Substitutions in an antibody Fv against acetolactate synthase

The target was acetolactate synthase from Bacteroidota.

Target sequence, possibly a single domain of the enzyme: MKTIKQISIFLENQRGKLSDILTALKDENIEIQAASVADTIDYGILRLITSNQVKASELLSAKGHLVIINEVLAIEVESDTAAFANAIDVLTSGGCTINYLYTFHKAGKLVLIIRPSNLEKAEKVALSNGLNLIRGWE

Starting Fv, with VH and VL each numbered sequentially: VH: QVQLVESGPGRVKPSQTLSLTCTVSGDSVMSKGVLWNWIRQPAGKELEWIGRILGRLVAGYNPSLKSRVTISVDRSKNEFSLTLNSVTAADTAVYFCGRSGPGLRIDYWGQGTLVTVSS VL: AIQMTQSPSTLSASVGDRVTITCRASQDIGKTLAWYQQKPGKAPKLLIYDASKLQSGVPTRFSGSGSGTEFTLTISSLQPDDFASYYCQQILTNGTFGRGTKVEIK

Here is the predicted structure of the unmutated complex.
């Protein structure tokens, strides 16, 4: 399955916890490649793509953070709105529901990080329609 | 002391919905940094993790069951629940609830409740 | 999805024997592995977490080792109370369990 690991960190009181997490990653030379913050009524959710997801999750868990690894799709497209829209249209026309999405730019390309409701289905739809699923970037 | 007790029907007919409740004492289902799990074990077979919930936020489902499973919390009763739709004989198992902290290992387990799916 | 291959499926041993059970992950999981003991008709009991850390109240004859993809549970001197099934669980993602190892007293 062509997915990547995403770290999800659940932040109950939001303040100060983000700085602690960033410091811990910096001290271990773990680079953040993408990040997103979502608020819910009960928790803030910090989502991270880092240079070493296993080490990051172990480190942050050992420091008492509540850390969960999720699998997500990473779709690389040209860095324009049309490429973005086409990728979304492919998934939605294929019957996929997107729970959340965030993006970042790398090396002149746009990377879409997508959590669909059905990961296996979304992977198949993406590959069948020629979307570039990636496992990492540099 | 944390205690977890599963309750629900012992028997469910095929194609119906299985509903189980875990009653928590000695802790709150809304406790910070605590996840509540459902796990099952068919007779003589391996343990299968079903899913977990953090407060009212579902923190994961087993992909093989995700289309049929819902986990929810009743804060006022200090309970969390499992709903499994469209059951078959393959869903016959002992169902356990479990507690996890940071590190996600299950450190407290209920005693389990047998659910039989049969006509 | 991360698969866990546990071996052996059944093991016969005598009291006093050194018993070794292995668990292999299909992907690197670091040290995010737990070991459980389950006796017939009972809920599982946590023995080892973070691959090698002994849970409070667990006898010191139990130990765990490994990281990455290869993990071992060792009972240094098997006791009558150790007749049980043992399960590993990867905790990095969805918490997948191994198929279990039944330890039978000879």
């Amino acid at each position: 399955m062509k997915t990547i690991k995403q770290i999800s960190i659940f932040l109950e009181n939001q303040r100060g916890k983000l700085s602690d997490i960033l410091t811990a990653l910096k001290d271990e030379n773990i680079e953040i490649q993408a990040a997103s913050v979502a608020d819910t009524i009960d928790y803030g959710i910090l989502r991270l793509i880092t240079s070493n997801q296993v080490k990051a999750s172990e480190l942050l868990s050992a420091k008492g953070h509540l850390v969960i690894i999720n699998e997500v799709l990473a779709i690389e497209v040209e860095s324009d709105t049309a490429a973005f829209a086409n990728a979304i249209d492919v998934l939605t026309s294929g019957g996929c529901t997107i729970n959340y999405l965030y993006t970042f730019h790398k090396a002149g390309k746009l990377v879409l990080i997508i959590r669909p409701s059905n990961l296996e289905k979304a992977e198949k739809v993406a590959l069948s329609n020629g979307l570039n699923l990636i496992r990492g970037w540099e | 002391q944390v205690q977890l007790v599963e309750s629900g029907p012992g028997r469910v007919k095929p194609s119906q919905t299985l509903s189980l409740t875990c009653t928590v004492s000695g802790d709150s289902v809304m406790s910070k940094g605590v996840l509540w799990n459902w796990i099952r074990q068919p007779a003589g077979k391996e343990l299968e993790w079903i899913g977990r919930i953090l407060g009212r936020l579902v923190a994961g489902y087993n992909p093989s069951l995700k289309s049929r499973v819902t986990i929810s919390v009743d804060r006022s009763k200090n309970e969390f629940s499992l709903t499994l739709n469209s059951v078959t004989a393959a869903d016959t198992a002992v169902y356990f609830c479990g507690r996890s902290g940071p590190g996600l290992r299950i450190d407290y387990w209920g005693q389990g409740t047998l659910v039989t799916v049969s006509s | 999805a991360i698969q866990m291959t546990q071996s052996p499926s059944t093991l016969s041993a005598s009291v006093g024997d050194r018993v070794t059970i292995t668990c292999r992950a299909s992907q690197d999981i670091g040290k995010t592995l737990a070991w459980y003991q389950q006796k017939p008709g009972k809920a599982p009991k946590l023995l080892i977490y973070d691959a090698s850390k002994l849970q409070s109240g667990v006898p010191t004859r139990f130990s765990g080792s490994g990281s990455g993809t290869e993990f071992t549970l060792t009972i240094s001197s098997l006791q009558p109370d150790d007749f049980a099934s043992y399960y590993c669980q990867q905790i990095l993602t969805n918490g997948t369990f191994g198929r279990g190892t039944k330890v039978e007293i000879k």

All structures and outcomes were computational predictions, and none was checked by experiment.

1. VH G103R replaced a CDR-H3 glycine whose backbone formed a hydrogen bond with target S61. The variant scored below the starting design, which remained the incumbent. The arginine lay against target A62, and the hydrogen bond was gone, suggesting that a long side chain kept the backbone from reaching this helix.

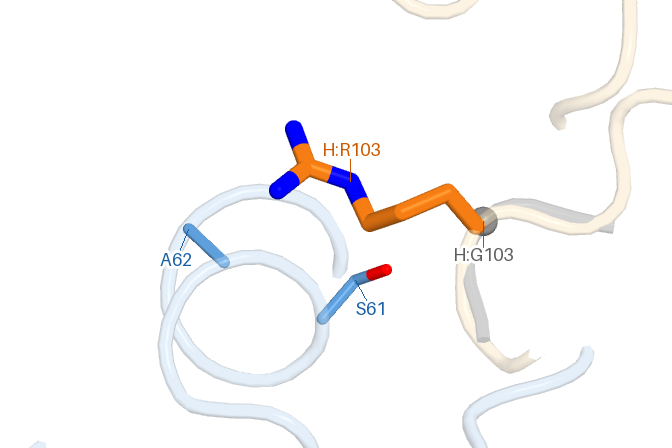
VH G103R beside target S61 and A62, with the old side chain in gray, the new one in orange and target residues in blue. In every panel, a dashed line is a polar contact in that particular model; the text counts only contacts that most of the models share.

2. VL G30R altered a CDR-L1 glycine that grazed target V54 and E58. Computed binding went down sharply, and the Fv could not be placed reliably on the target. Although arginine might have paired with E58, the loop probably needed the small size or backbone freedom of glycine.

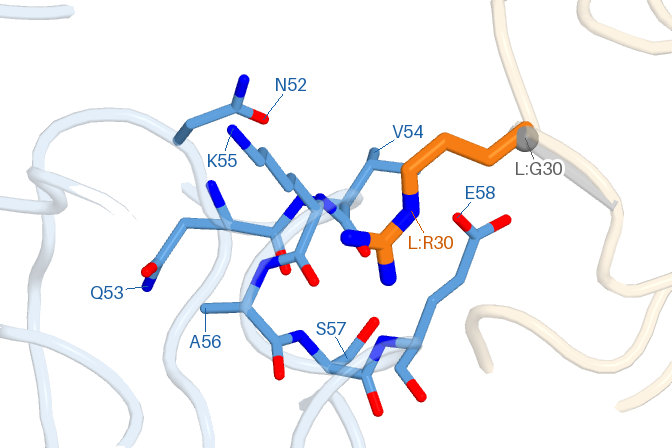
VL G30R, overlaid on the incumbent's pose, beside target N52 through E58.

3. VH R52V and VL K31N changed an arginine that rested on target I68 and a lysine whose backbone bonded to target E58. The calculation strongly disfavored the pair. VL N31 kept the hydrogen bond, whereas VH V52 made no lasting contact. Valine may have been too short to reach I68, although neither substitution was tested alone.

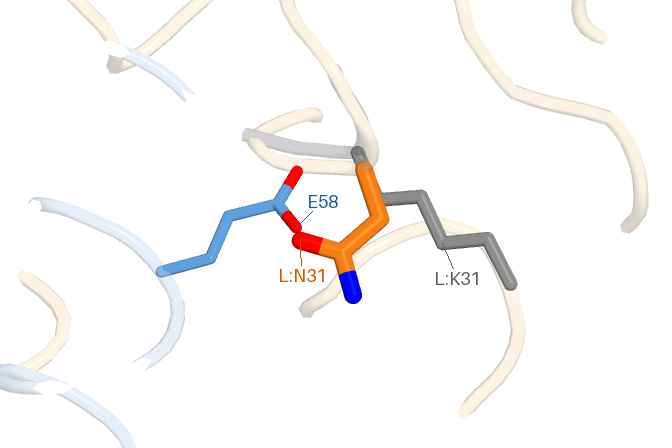
VL K31N with target E58.

4. This step combined VH G33T, VH L57M and VL K31R. On the target, the glycine had brushed E12, Y43 and L66, the leucine had covered F10, and the lysine backbone had bonded to E58. Computed binding hardly moved, and the incumbent stayed. Methionine added Y43, threonine remained peripheral and arginine preserved the backbone bond, while VH K66 lost a hydrogen bond to the backbone of target S117. Small gains and losses may have cancelled.

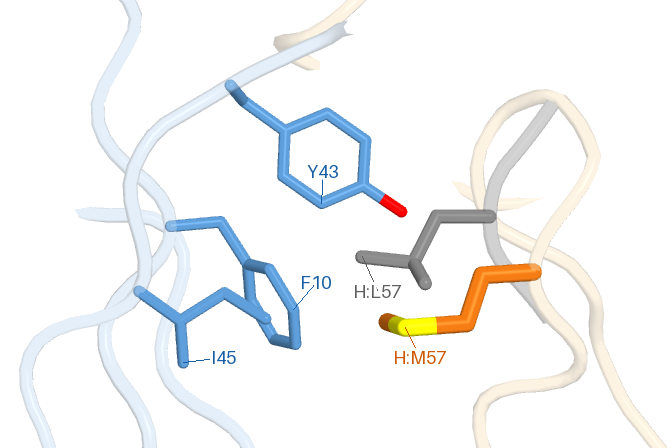
VH L57M among target F10, Y43 and I45.

5. VH S31L and VL L92A replaced a serine at the edge of target Y43 and a CDR-L3 leucine seated against target K5, V54 and I69. The variant scored far below the incumbent. No dependable binding arrangement emerged. Trimming the leucine plausibly removed important nonpolar packing, though the added bulk in VH could also have contributed.

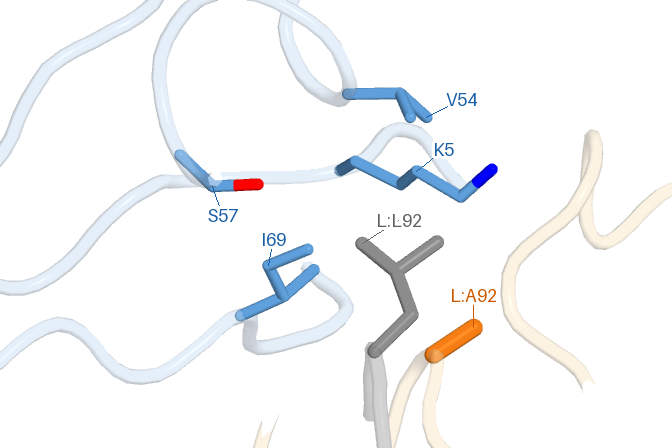
VL L92A with target K5, V54, S57 and I69.

6. VH G55V, VH R56K and VL T32R came together. The glycine had no stable partner, the arginine formed a salt bridge with target D42, and the threonine leaned on target E58. Computed binding went down. Neither new VH residue held a contact, and VL R32 only skimmed target E58 and S61. Elsewhere, VH L57 gained target Y43 and VL L92 lost target V54. The missing salt bridge and looser VL packing were both plausible causes.

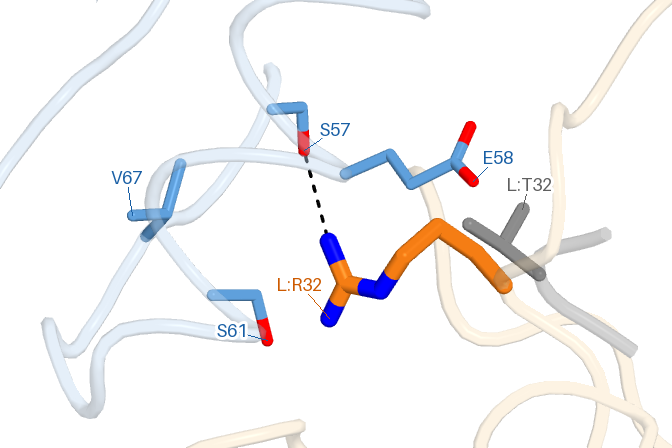
VL T32R near target S57, E58, S61 and V67.

7. VH L57M, now on its own, exchanged the leucine lying on target F10. The variant scored about level with the incumbent and was not retained. Methionine reached target Y43 and I45 as well as F10, so wider contact alone brought no advantage, perhaps because ordering a flexible side chain carries a cost.

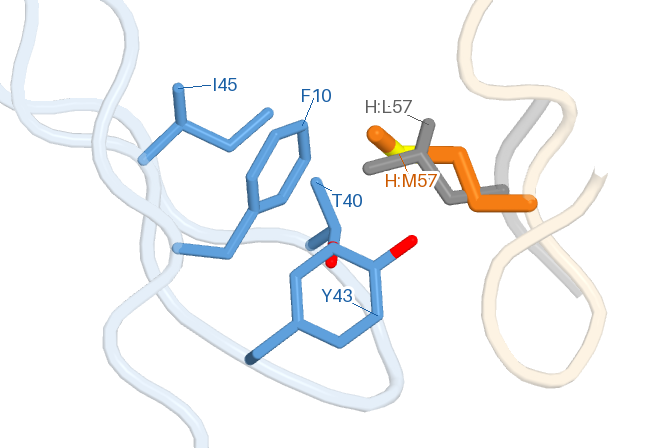
VH L57M with target F10, T40, Y43 and I45.

8. VH R56P and VL L92I changed the arginine paired with target D42 and the leucine touching target K5, V54 and I69. This combination was heavily disfavored by the calculation, and its position on the target was uncertain. Proline cannot form a salt bridge and restricts the backbone, while isoleucine branches closer to the backbone than leucine. Either could have spoiled the fit.

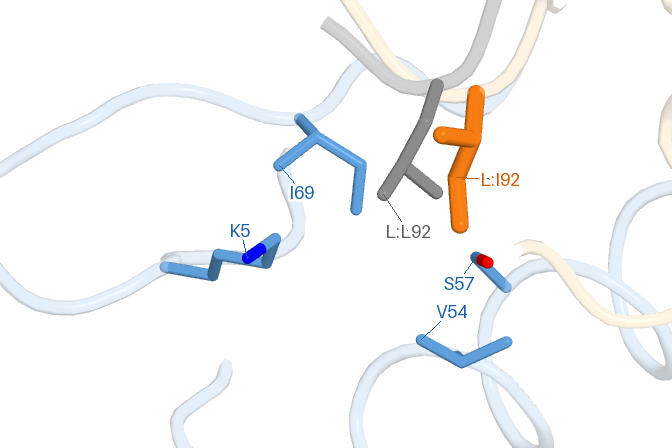
VL L92I beside target K5, V54, S57 and I69.

9. VH G101F replaced a glycine in slight contact with target L66, and VL L92N replaced the leucine against target K5, V54 and I69. Computed binding went down steeply, leaving no trustworthy model of the complex. A polar amide probably suited the valine and isoleucine poorly, but this step could not separate that effect from the phenylalanine's.

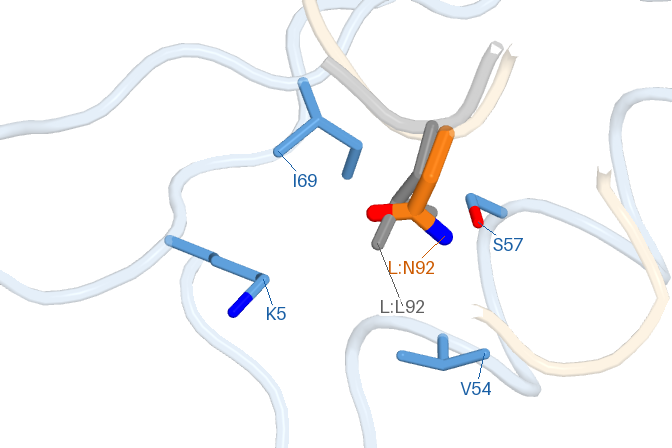
VL L92N, superimposed on the incumbent's pose, with target K5, V54, S57 and I69.

10. VH L54M, VH R56K and VL I29M were applied together. On the target, the leucine had packed against F10, Y43 and L66, the arginine had paired with D42, and the isoleucine had grazed V54 and E58. The result scored below the incumbent. VH M54 kept the leucine's partners, but VH K56 merely brushed D42, as VL M29 did V54. Again VH L57 gained Y43 and VL L92 lost V54. Together with step 6, this suggested that lysine lacked the reach or hydrogen-bonding geometry to replace arginine, although other substitutions accompanied it both times.

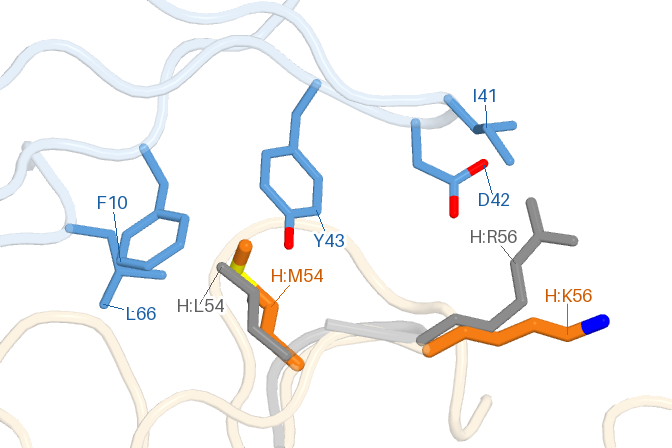
VH L54M and VH R56K with target F10, I41, D42, Y43 and L66.

11. VL T93D changed a CDR-L3 threonine resting on target I69. The calculation favored it, and the variant became the incumbent. Aspartate kept the I69 contact but sat near the similarly charged target E71, so the contacts did not explain the gain. A longer-range attraction to target K5 was one possibility.

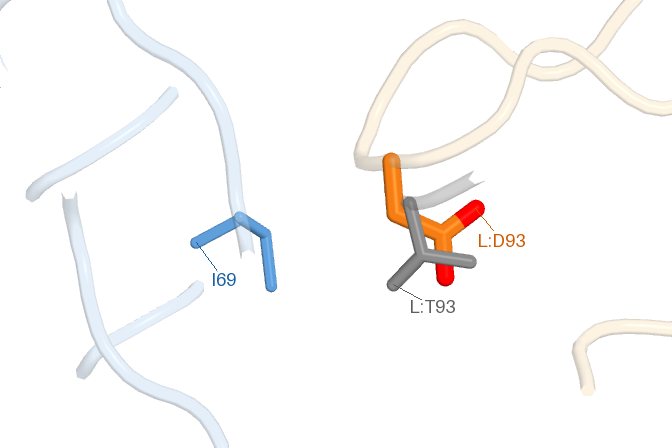
VL T93D next to target I69.

12. VH G101L and VL G30L replaced two glycines, the first lightly touching target L66 and the second target V54 and E58. The variant scored far below the incumbent and could not be positioned with confidence. With step 2, this pointed to poor tolerance of large side chains at VL position 30, charged or not, though the VH substitution was not excluded.

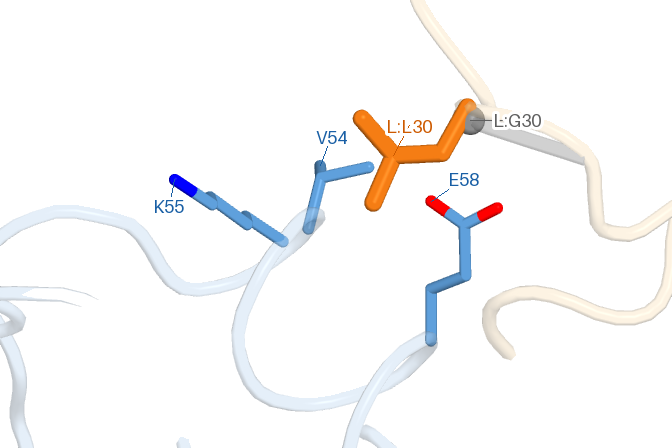
VL G30L, overlaid on the incumbent's pose, near target V54, K55 and E58.

13. VH L57I, VL T32L and VL L92Y altered residues that, in the incumbent, contacted target F10, target E58, and target V54 and I69, respectively. Computed binding went up, and all three were carried forward. On the target, isoleucine kept F10, leucine covered S57 as well as E58, and tyrosine spread across K5, Q53, V54, S57 and I69. VL D93 gained a salt bridge to target K5 as VL Q27 lost its hydrogen bond there. VH L35 also gained target I68, while VH P102 left target G64. Fuller packing along the helix and the new charge pair probably helped, but no single substitution could be credited.

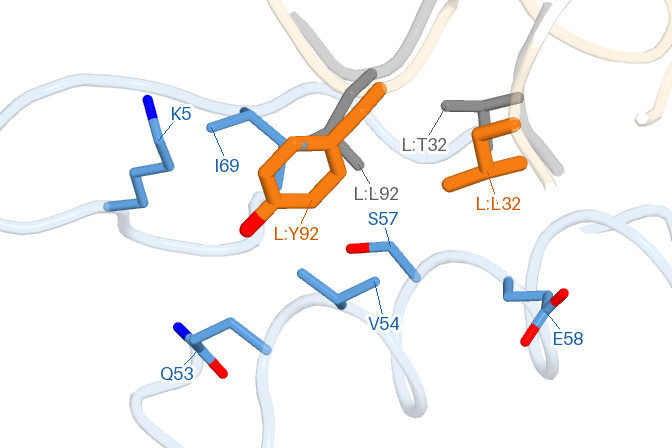
VL L92Y and VL T32L with target K5, Q53, V54, S57, E58 and I69.

14. VL I29V and VL N94G shortened an isoleucine that grazed target V54 and an asparagine with no consistent partner. The pair scored above the incumbent and took its place. Neither position gained a contact, but VL D28 now packed against target V54, and VH L104 met target I68 as VH L35 withdrew from it. The benefit seemed indirect, with smaller residues perhaps letting the loops settle differently.

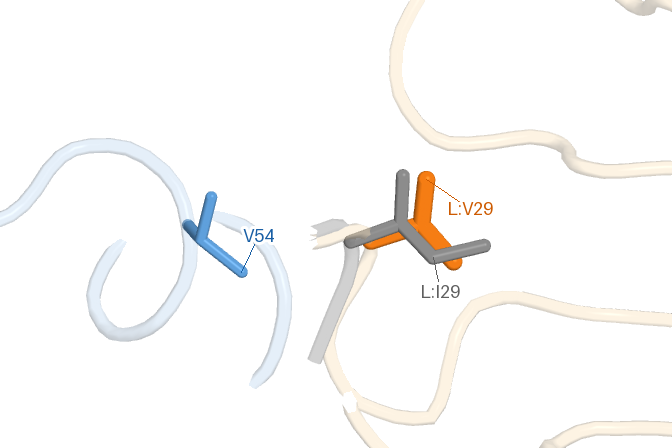
VL I29V beside target V54.

15. VL D28S and VL Y92A replaced the aspartate on target V54 and the tyrosine spanning target K5, Q53, V54, S57 and I69. The calculation disfavored them by a wide margin. Serine only skimmed V54, and alanine only I69. The salt bridge from VL D93 to target K5 disappeared, as did the packing of VL L32 on target S57 and VH I57 on target F10, although VL Q27 regained its bond to K5. The tyrosine had probably braced much of the interface.

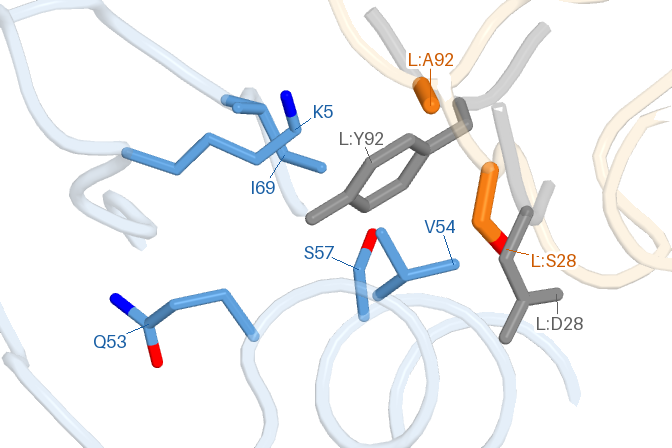
VL Y92A and VL D28S with target K5, Q53, V54, S57 and I69.

16. VH G101F and VL D28P changed a glycine by then without a stable contact and the aspartate against target V54. Computed binding was essentially unchanged, and the incumbent stood. Phenylalanine found no steady partner, and proline made only glancing contact with V54. This tolerance suggested that the losses in steps 9 and 15 arose mainly at VL position 92, although the backgrounds or substitutions differed.

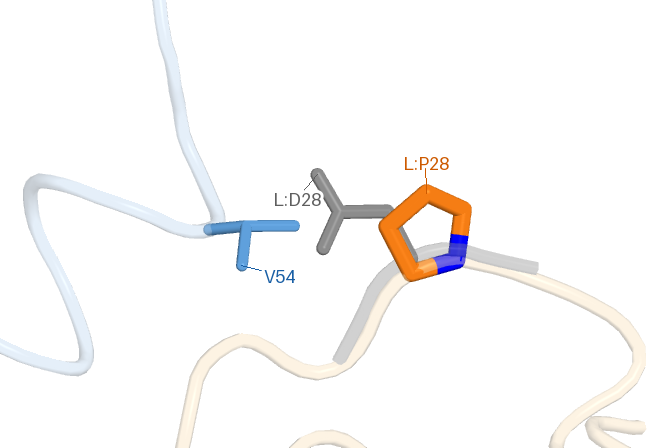
VL D28P with target V54.

The best design came from step 14 and scored far above the start, with a confidently predicted interface. It carried VH L57I together with VL I29V, T32L, L92Y, T93D and N94G.

Final Fv: VH: QVQLVESGPGRVKPSQTLSLTCTVSGDSVMSKGVLWNWIRQPAGKELEWIGRILGRIVAGYNPSLKSRVTISVDRSKNEFSLTLNSVTAADTAVYFCGRSGPGLRIDYWGQGTLVTVSS VL: AIQMTQSPSTLSASVGDRVTITCRASQDVGKLLAWYQQKPGKAPKLLIYDASKLQSGVPTRFSGSGSGTEFTLTISSLQPDDFASYYCQQIYDGGTFGRGTKVEIK

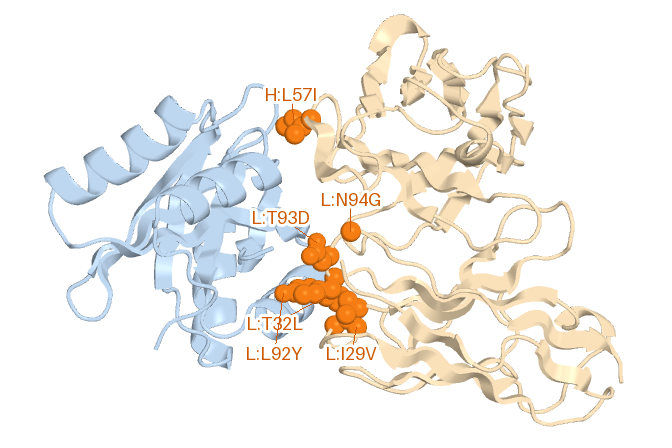
The final complex, with the target in pale blue, the Fv in pale orange and side chains that differ from the start as orange spheres.

Against this target, the predictions favored a large side chain at VL position 92, where tyrosine linked the target helix at Q53, V54 and S57 to the strand residues K5 and I69. Beside it they favored aspartate at VL 93, within reach of target K5, and, as part of a combination, leucine at VL 32 against target S57 and E58. Smaller residues at VL 29 and 94 were favored as a pair. VL 31 bonded to target E58 through its backbone with every side chain tried.

In VH, the modelled interface rested on nonpolar residues at positions 35, 54, 57 and 104, covering target F10, Y43, L66 and I68, and on arginine at 56 paired with target D42. The predictions argued against arginine at VH 103 and bulk at VL 30. With less certainty, because these came in combinations, they also argued against alanine, asparagine or isoleucine at VL 92, arginine at VL 32, valine at VH 52, and lysine or proline at VH 56.